Mutating a nanobody against a plasmid maintenance system killer protein

The surface that this nanobody covered on its target, a bacterial plasmid maintenance system killer protein, combined a largely nonpolar helix face with a neighbouring patch of tyrosine and acidic residues.

Target sequence: MHIGTFRHRGLKRLYEDDDGSLLPAGSVRKLKAILAALQFADNLSQVQTVPGWKLHPLRGGRKGQYSITVTGNWRVTFTFKGNVVTDLNFEDYH

Starting nanobody: DVQLVESGGGSVQAGGSLRLSCAASGKIRRIIIAGWFRQAPGKEREGVAAGTPGERLTYYADSVKGRFTVSLDNAENTVYLQMNSLKPEDTALYYCAARILEEGYYGPSKAKLYWGQGTQVTVSS

A model of the two together, with the target as the first chain:
Amino acid sequence: MHIGTFRHRGLKRLYEDDDGSLLPAGSVRKLKAILAALQFADNLSQVQTVPGWKLHPLRGGRKGQYSITVTGNWRVTFTFKGNVVTDLNFEDYH
Amino acid sequence: DVQLVESGGGSVQAGGSLRLSCAASGKIRRIIIAGWFRQAPGKEREGVAAGTPGERLTYYADSVKGRFTVSLDNAENTVYLQMNSLKPEDTALYYCAARILEEGYYGPSKAKLYWGQGTQVTVSS
Repeated sequence: MHIGTFRHRGLKRLYEDDDGSLLPAGSVRKLKAILAALQFADNLSQVQTVPGWKLHPLRGGRKGQYSITVTGNWRVTFTFKGNVVTDLNFEDYH
Repeated sequence: DVQLVESGGGSVQAGGSLRLSCAASGKIRRIIIAGWFRQAPGKEREGVAAGTPGERLTYYADSVKGRFTVSLDNAENTVYLQMNSLKPEDTALYYCAARILEEGYYGPSKAKLYWGQGTQVTVSS
């Protein structure tokens, strides 16, 4: 799989510059692991097997997006099309 | 110029072990994410394992879990793949890949994805 675009400036900075300063310090390790898996896995089903990440598709108005649990209500979300991960975001999911 | 060079491939009998190395050379500030892909003849390339420096969480393909271990040595700018309990199905050309932040820029730096040329692993029954 390939990582294309980011909605979240802090995630983009972590991916491009290894700079976690715009992210909660306690989440940086897991966010790096998520990015590594998205870069190196062949498909989402391989990422779905990671315990505790709860990778699942979103429904309704967010159809075409996926969610990975980071901590509490915080999620990494993204669109997946053509084996490319786009619109990567780090958001409080209620 | 940043280059990735794999080594440690070869032929081994089933049940054997090999250790692959991937050395990064050039003006390297930091390896951010690194891992291994493989491609068998007539098949599509598949991800094998990936990791980040100093992190406990790593990615492994289901077909290699418990048998393969990836590691990164930031001091040597080298990525390793320890392969144990090898099977004929592991026969492939193994490629290293890494996102590397280059030394020498003062503005916003962008890490680039680099690929090695590949090293052949052949496992005979």

Residues are numbered sequentially along each chain, not by an antibody scheme. At the start, the nanobody gathered around the target's Phe40 and reached across to its Tyr15, Glu16 and Asp18. All structures and outcomes described here were computed rather than measured. Each round tested a mutation in the best design so far, called the template.

Round 1. Alanine 34 in CDR1, which only grazed the target's Phe40, was mutated to tyrosine. Following this mutation, the nanobody was predicted to bind more strongly, and the variant became the template. Tyr34 also only grazed Phe40, so the contacts did not explain the gain.

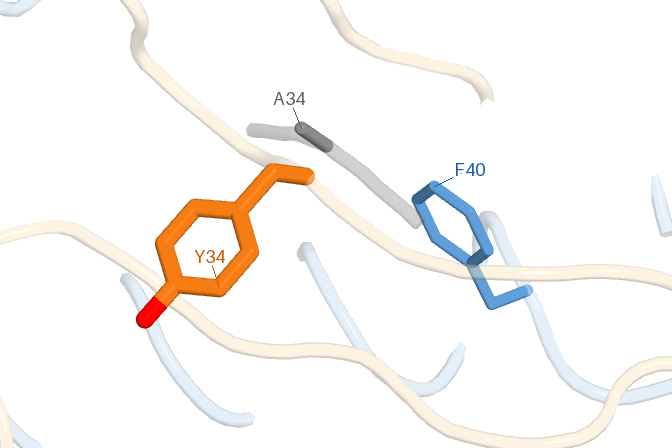
Alanine 34 to tyrosine near Phe40, with the old side chain gray, the new one orange and the target blue. Dashes in these pictures mark polar contacts in a single prediction; the text counts only contacts that most of the models share.

Round 2. Tyrosine 34, at the edge of the target's Phe40, was changed to serine. This decreased the predicted affinity. Ser34 still brushed Phe40, and the binder's Glu55 met the target's Ala33, but the binder's Ile33 lost contact with the target's Tyr15. The tyrosine ring may have helped position its neighbours in CDR1.

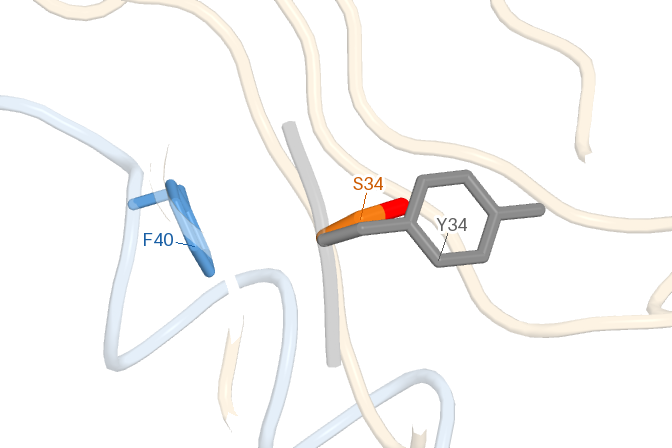
Tyrosine 34 to serine, with the target's Phe40.

Round 3. The same tyrosine 34 was mutated to isoleucine. In silico, this looked like a large downgrade. No reliable binding arrangement emerged. Isoleucine branches close to the backbone, unlike the other residues tried here, and may have fitted poorly.

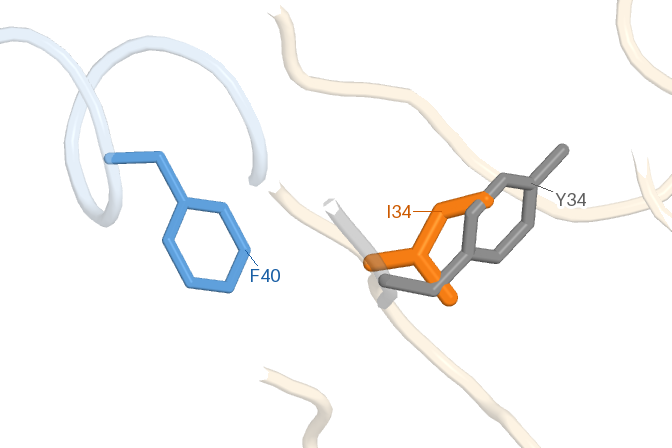
Tyrosine 34 to isoleucine, with the target's Phe40.

Round 4. Leucine 113 in CDR3, in light contact with the target's Gln39, was changed to tyrosine. The likely result was worse binding. Tyr113 rested more fully against Gln39, but its polar hydroxyl may have been hard to accommodate.

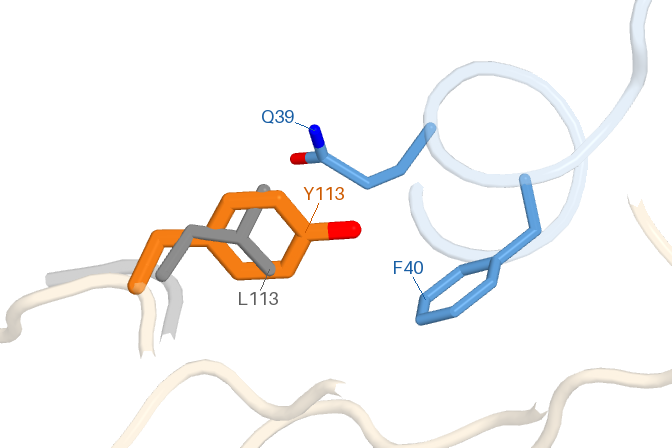
Leucine 113 to tyrosine, with the target's Gln39 and Phe40.

Round 5. Lysine 110 in CDR3, which lay against the target's Glu16 and formed a salt bridge with it, was mutated to valine. As a result, predicted affinity was lost. Val110 still touched Glu16 but could not pair with its charge, which probably accounted for the decline.

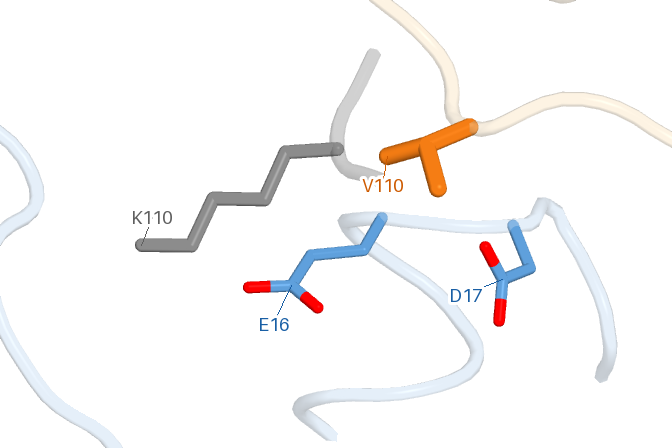
Lysine 110 to valine, with the target's Glu16 and Asp17.

Round 6. Threonine 52 in CDR2, which sat against the target's Lys32, was changed to leucine. The variant showed greatly reduced binding in the model. It could not be placed on the target with confidence, perhaps because the longer side chain crowded the helix.

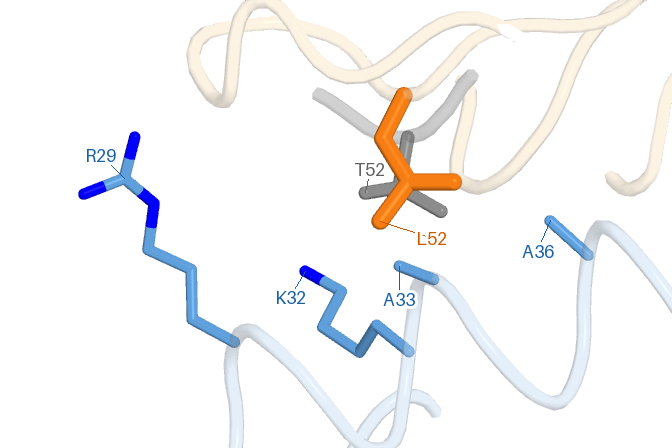
Threonine 52 to leucine, with the target's Arg29, Lys32, Ala33 and Ala36.

Round 7. Glycine 107 in CDR3, which had no consistent target contact, was mutated to arginine. Afterward, the nanobody was expected to bind more weakly. Arg107 found no lasting partner either, and a salt bridge between the binder's Glu55 and the target's Arg29 disappeared. The effect was presumably indirect, perhaps through loop shape.

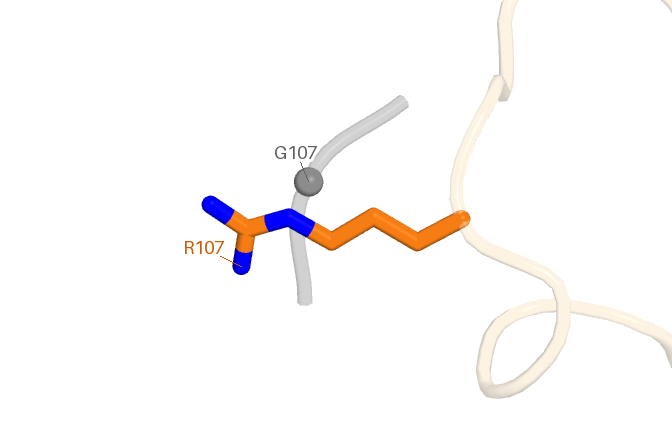
Glycine 107 to arginine, with the old binder laid onto the new pose and no target residue near enough to draw.

Round 8. Leucine 113, still just reaching the target's Gln39, was changed to phenylalanine. This increased the predicted affinity, and the variant became the template. Phe113 lay against both Gln39 and Phe40. Since tyrosine differs only by a hydroxyl, this site seemed to favor a wholly nonpolar ring.

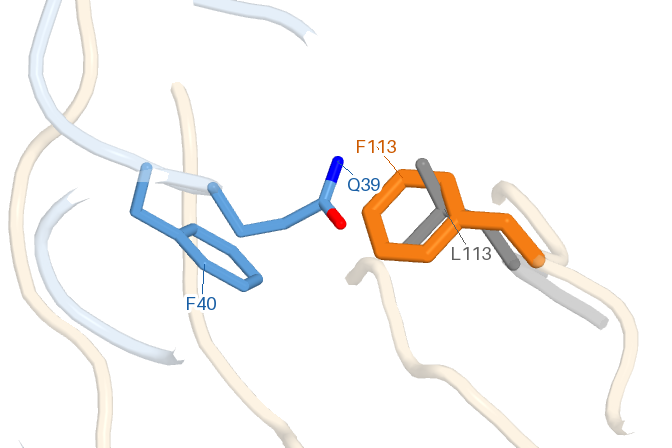
Leucine 113 to phenylalanine, with the target's Gln39 and Phe40.

Round 9. Alanine 97 in CDR3, in contact with the target's Phe40, was mutated to valine. By computation, this was a major step down. Val97 kept that contact, but the binder's Phe113 traded Phe40 for the target's Tyr15, and the binder's Arg99 lost a hydrogen bond to Tyr15. The added bulk probably displaced these neighbours.

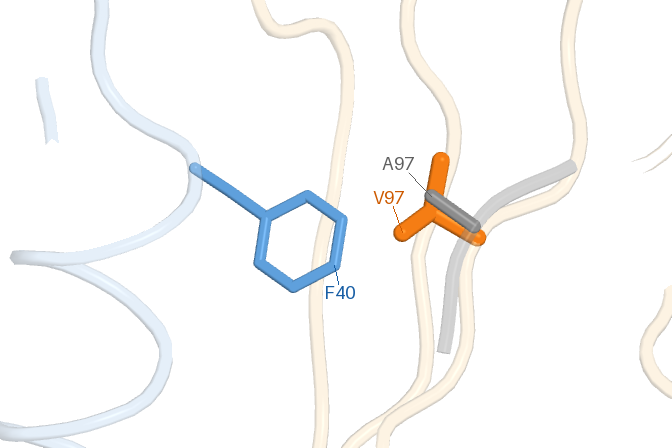
Alanine 97 to valine, with the target's Phe40.

Round 10. Glycine 35 in CDR1, which skimmed the target's Phe40, was changed to glutamine. The prediction was much worse binding. No dependable complex was obtained, suggesting that there was no room for a long polar side chain beside Phe40.

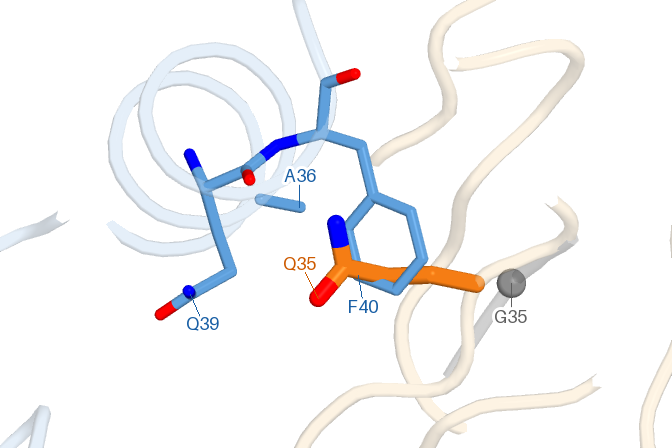
Glycine 35 to glutamine, with the variant laid onto the earlier design's pose beside the target's Ala36, Gln39 and Phe40.

Round 11. Proline 53 in CDR2, which had no persistent target contact, was mutated to leucine. Much predicted affinity was lost as a result. Leu53 brushed the target's Lys32, while the binder's Arg30 and Ala50 no longer rested on the target's Asp18 and Ala36, respectively. Proline's rigidity may have held the loop in a useful shape.

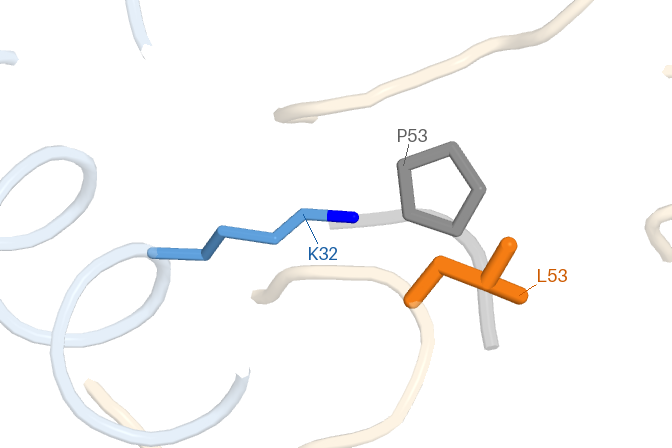
Proline 53 to leucine, with the target's Lys32.

Round 12. Isoleucine 32 in CDR1, which lay against the target's Asp18, was changed to phenylalanine. The variant showed greatly improved predicted binding and became the template. Phe32 reached Tyr15 as well as Asp18. The binder's Arg30 gained a hydrogen bond to the Asp18 backbone and its Leu101 met the target's Asp17, although its Ile33 left the target's Leu35. The broad ring probably seated the nanobody better on this patch.

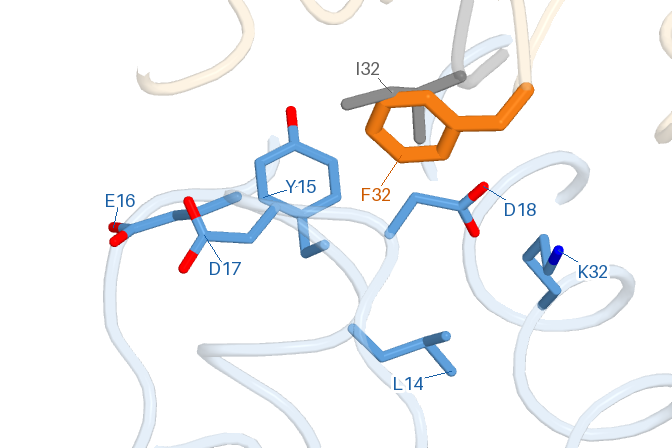
Isoleucine 32 to phenylalanine, with the target's Leu14, Tyr15, Glu16, Asp17, Asp18 and Lys32.

Round 13. Arginine 30 in CDR1, which held the target's Asp18 through packing, a salt bridge and a backbone hydrogen bond, was mutated to phenylalanine. With this mutation, the nanobody was predicted to bind far more weakly. Phe30 kept no stable contact, and the binder's Leu101 lost the target's Asp17. A nonpolar ring presumably had little to offer an acidic loop.

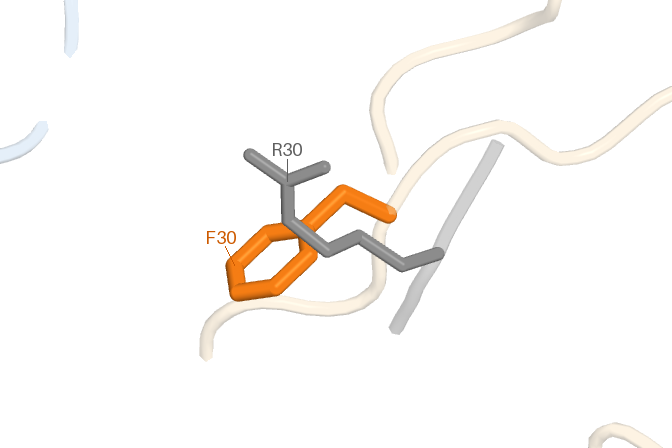
Arginine 30 to phenylalanine, with the old binder laid onto the new pose and no target residue close enough to show.

Round 14. Phenylalanine 32, which covered the target's Tyr15 and Asp18, was changed to glycine. This sharply decreased the computed affinity. Gly32 hardly reached Asp18 and missed Tyr15. Among other shifts, the hydrogen bond from the binder's Arg30 moved from the backbone of Asp18 to that of Asp17, and the binder's Tyr59 no longer lay against the target's Gln46. Removing the ring seemed to unsettle even distant contacts.

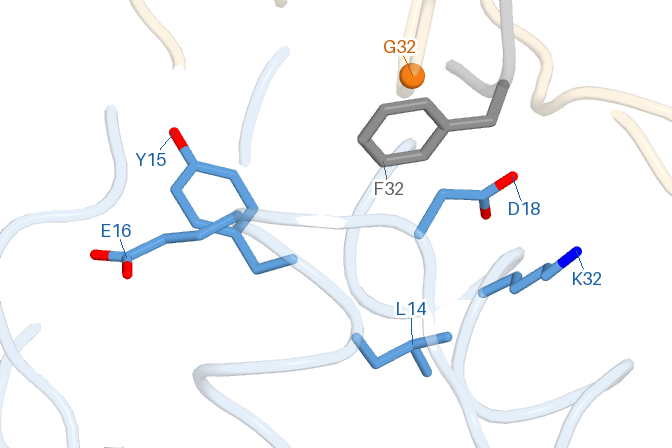
Phenylalanine 32 to glycine, with the target's Leu14, Tyr15, Glu16, Asp18 and Lys32.

Round 15. Phenylalanine 32, spanning the same Tyr15 and Asp18, was mutated to valine. In the model, this looked like a severe downgrade. Val32 touched only Asp18, as isoleucine had. The binder's Ile33 regained the target's Leu35 and its Lys110 paired with the target's Asp17, but these apparently could not replace the ring against Tyr15.

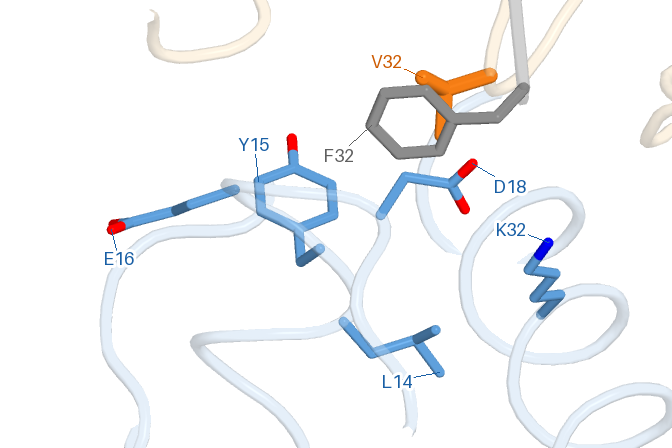
Phenylalanine 32 to valine, with the target's Leu14, Tyr15, Glu16, Asp18 and Lys32.

Round 16. Arginine 30, the charged partner of the target's Asp18, was changed to tyrosine. The expected result was worse binding. Tyr30 lay against Asp18 and hydrogen-bonded to it, but formed no salt bridge. Its hydroxyl may explain why the loss was smaller than with phenylalanine.

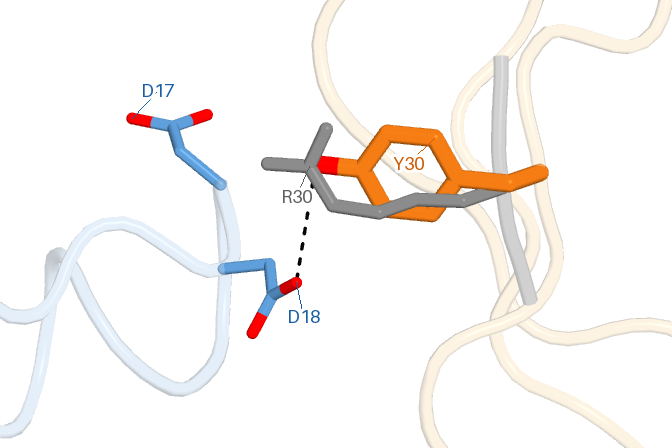
Arginine 30 to tyrosine, with the target's Asp17 and Asp18.

The best design was the template from round 12, carrying alanine 34 to tyrosine, leucine 113 to phenylalanine and isoleucine 32 to phenylalanine. It was predicted to bind far better than the starting nanobody, with a confidently modelled interface.

Final nanobody: DVQLVESGGGSVQAGGSLRLSCAASGKIRRIFIYGWFRQAPGKEREGVAAGTPGERLTYYADSVKGRFTVSLDNAENTVYLQMNSLKPEDTALYYCAARILEEGYYGPSKAKFYWGQGTQVTVSS

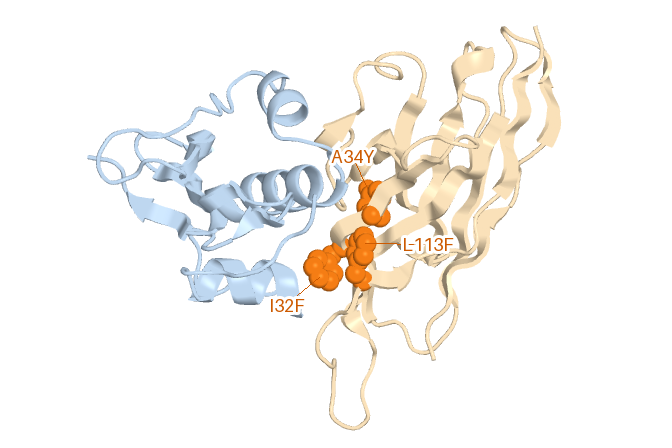
The final complex, with the target pale blue, the binder pale orange and the side chains that differ from the start as orange spheres.

On the helix face, the predictions favored a close, largely nonpolar fit around the target's Phe40. The binder supplied this through Ile33, Phe37, Ala50, Tyr59, Ala97 and Phe113, although only the last two were varied. At the other patch, they favored the binder's aromatic Phe32 across Tyr15 and Asp18, with positive side chains at Arg30 and Lys110 to pair with Asp18 and Glu16. The binder's Arg99 and Ala111 added hydrogen bonds to Tyr15 and Glu16, respectively. Tyrosine was preferred at binder position 34, despite little direct contact.

The predictions disfavored enlarging the binder's Gly35, Thr52 or Ala97, shrinking Phe32, adding a hydroxyl to the ring at 113, or removing the charges at 30 and 110. They also favored keeping Pro53 and Gly107, which may have shaped the loops that met the target.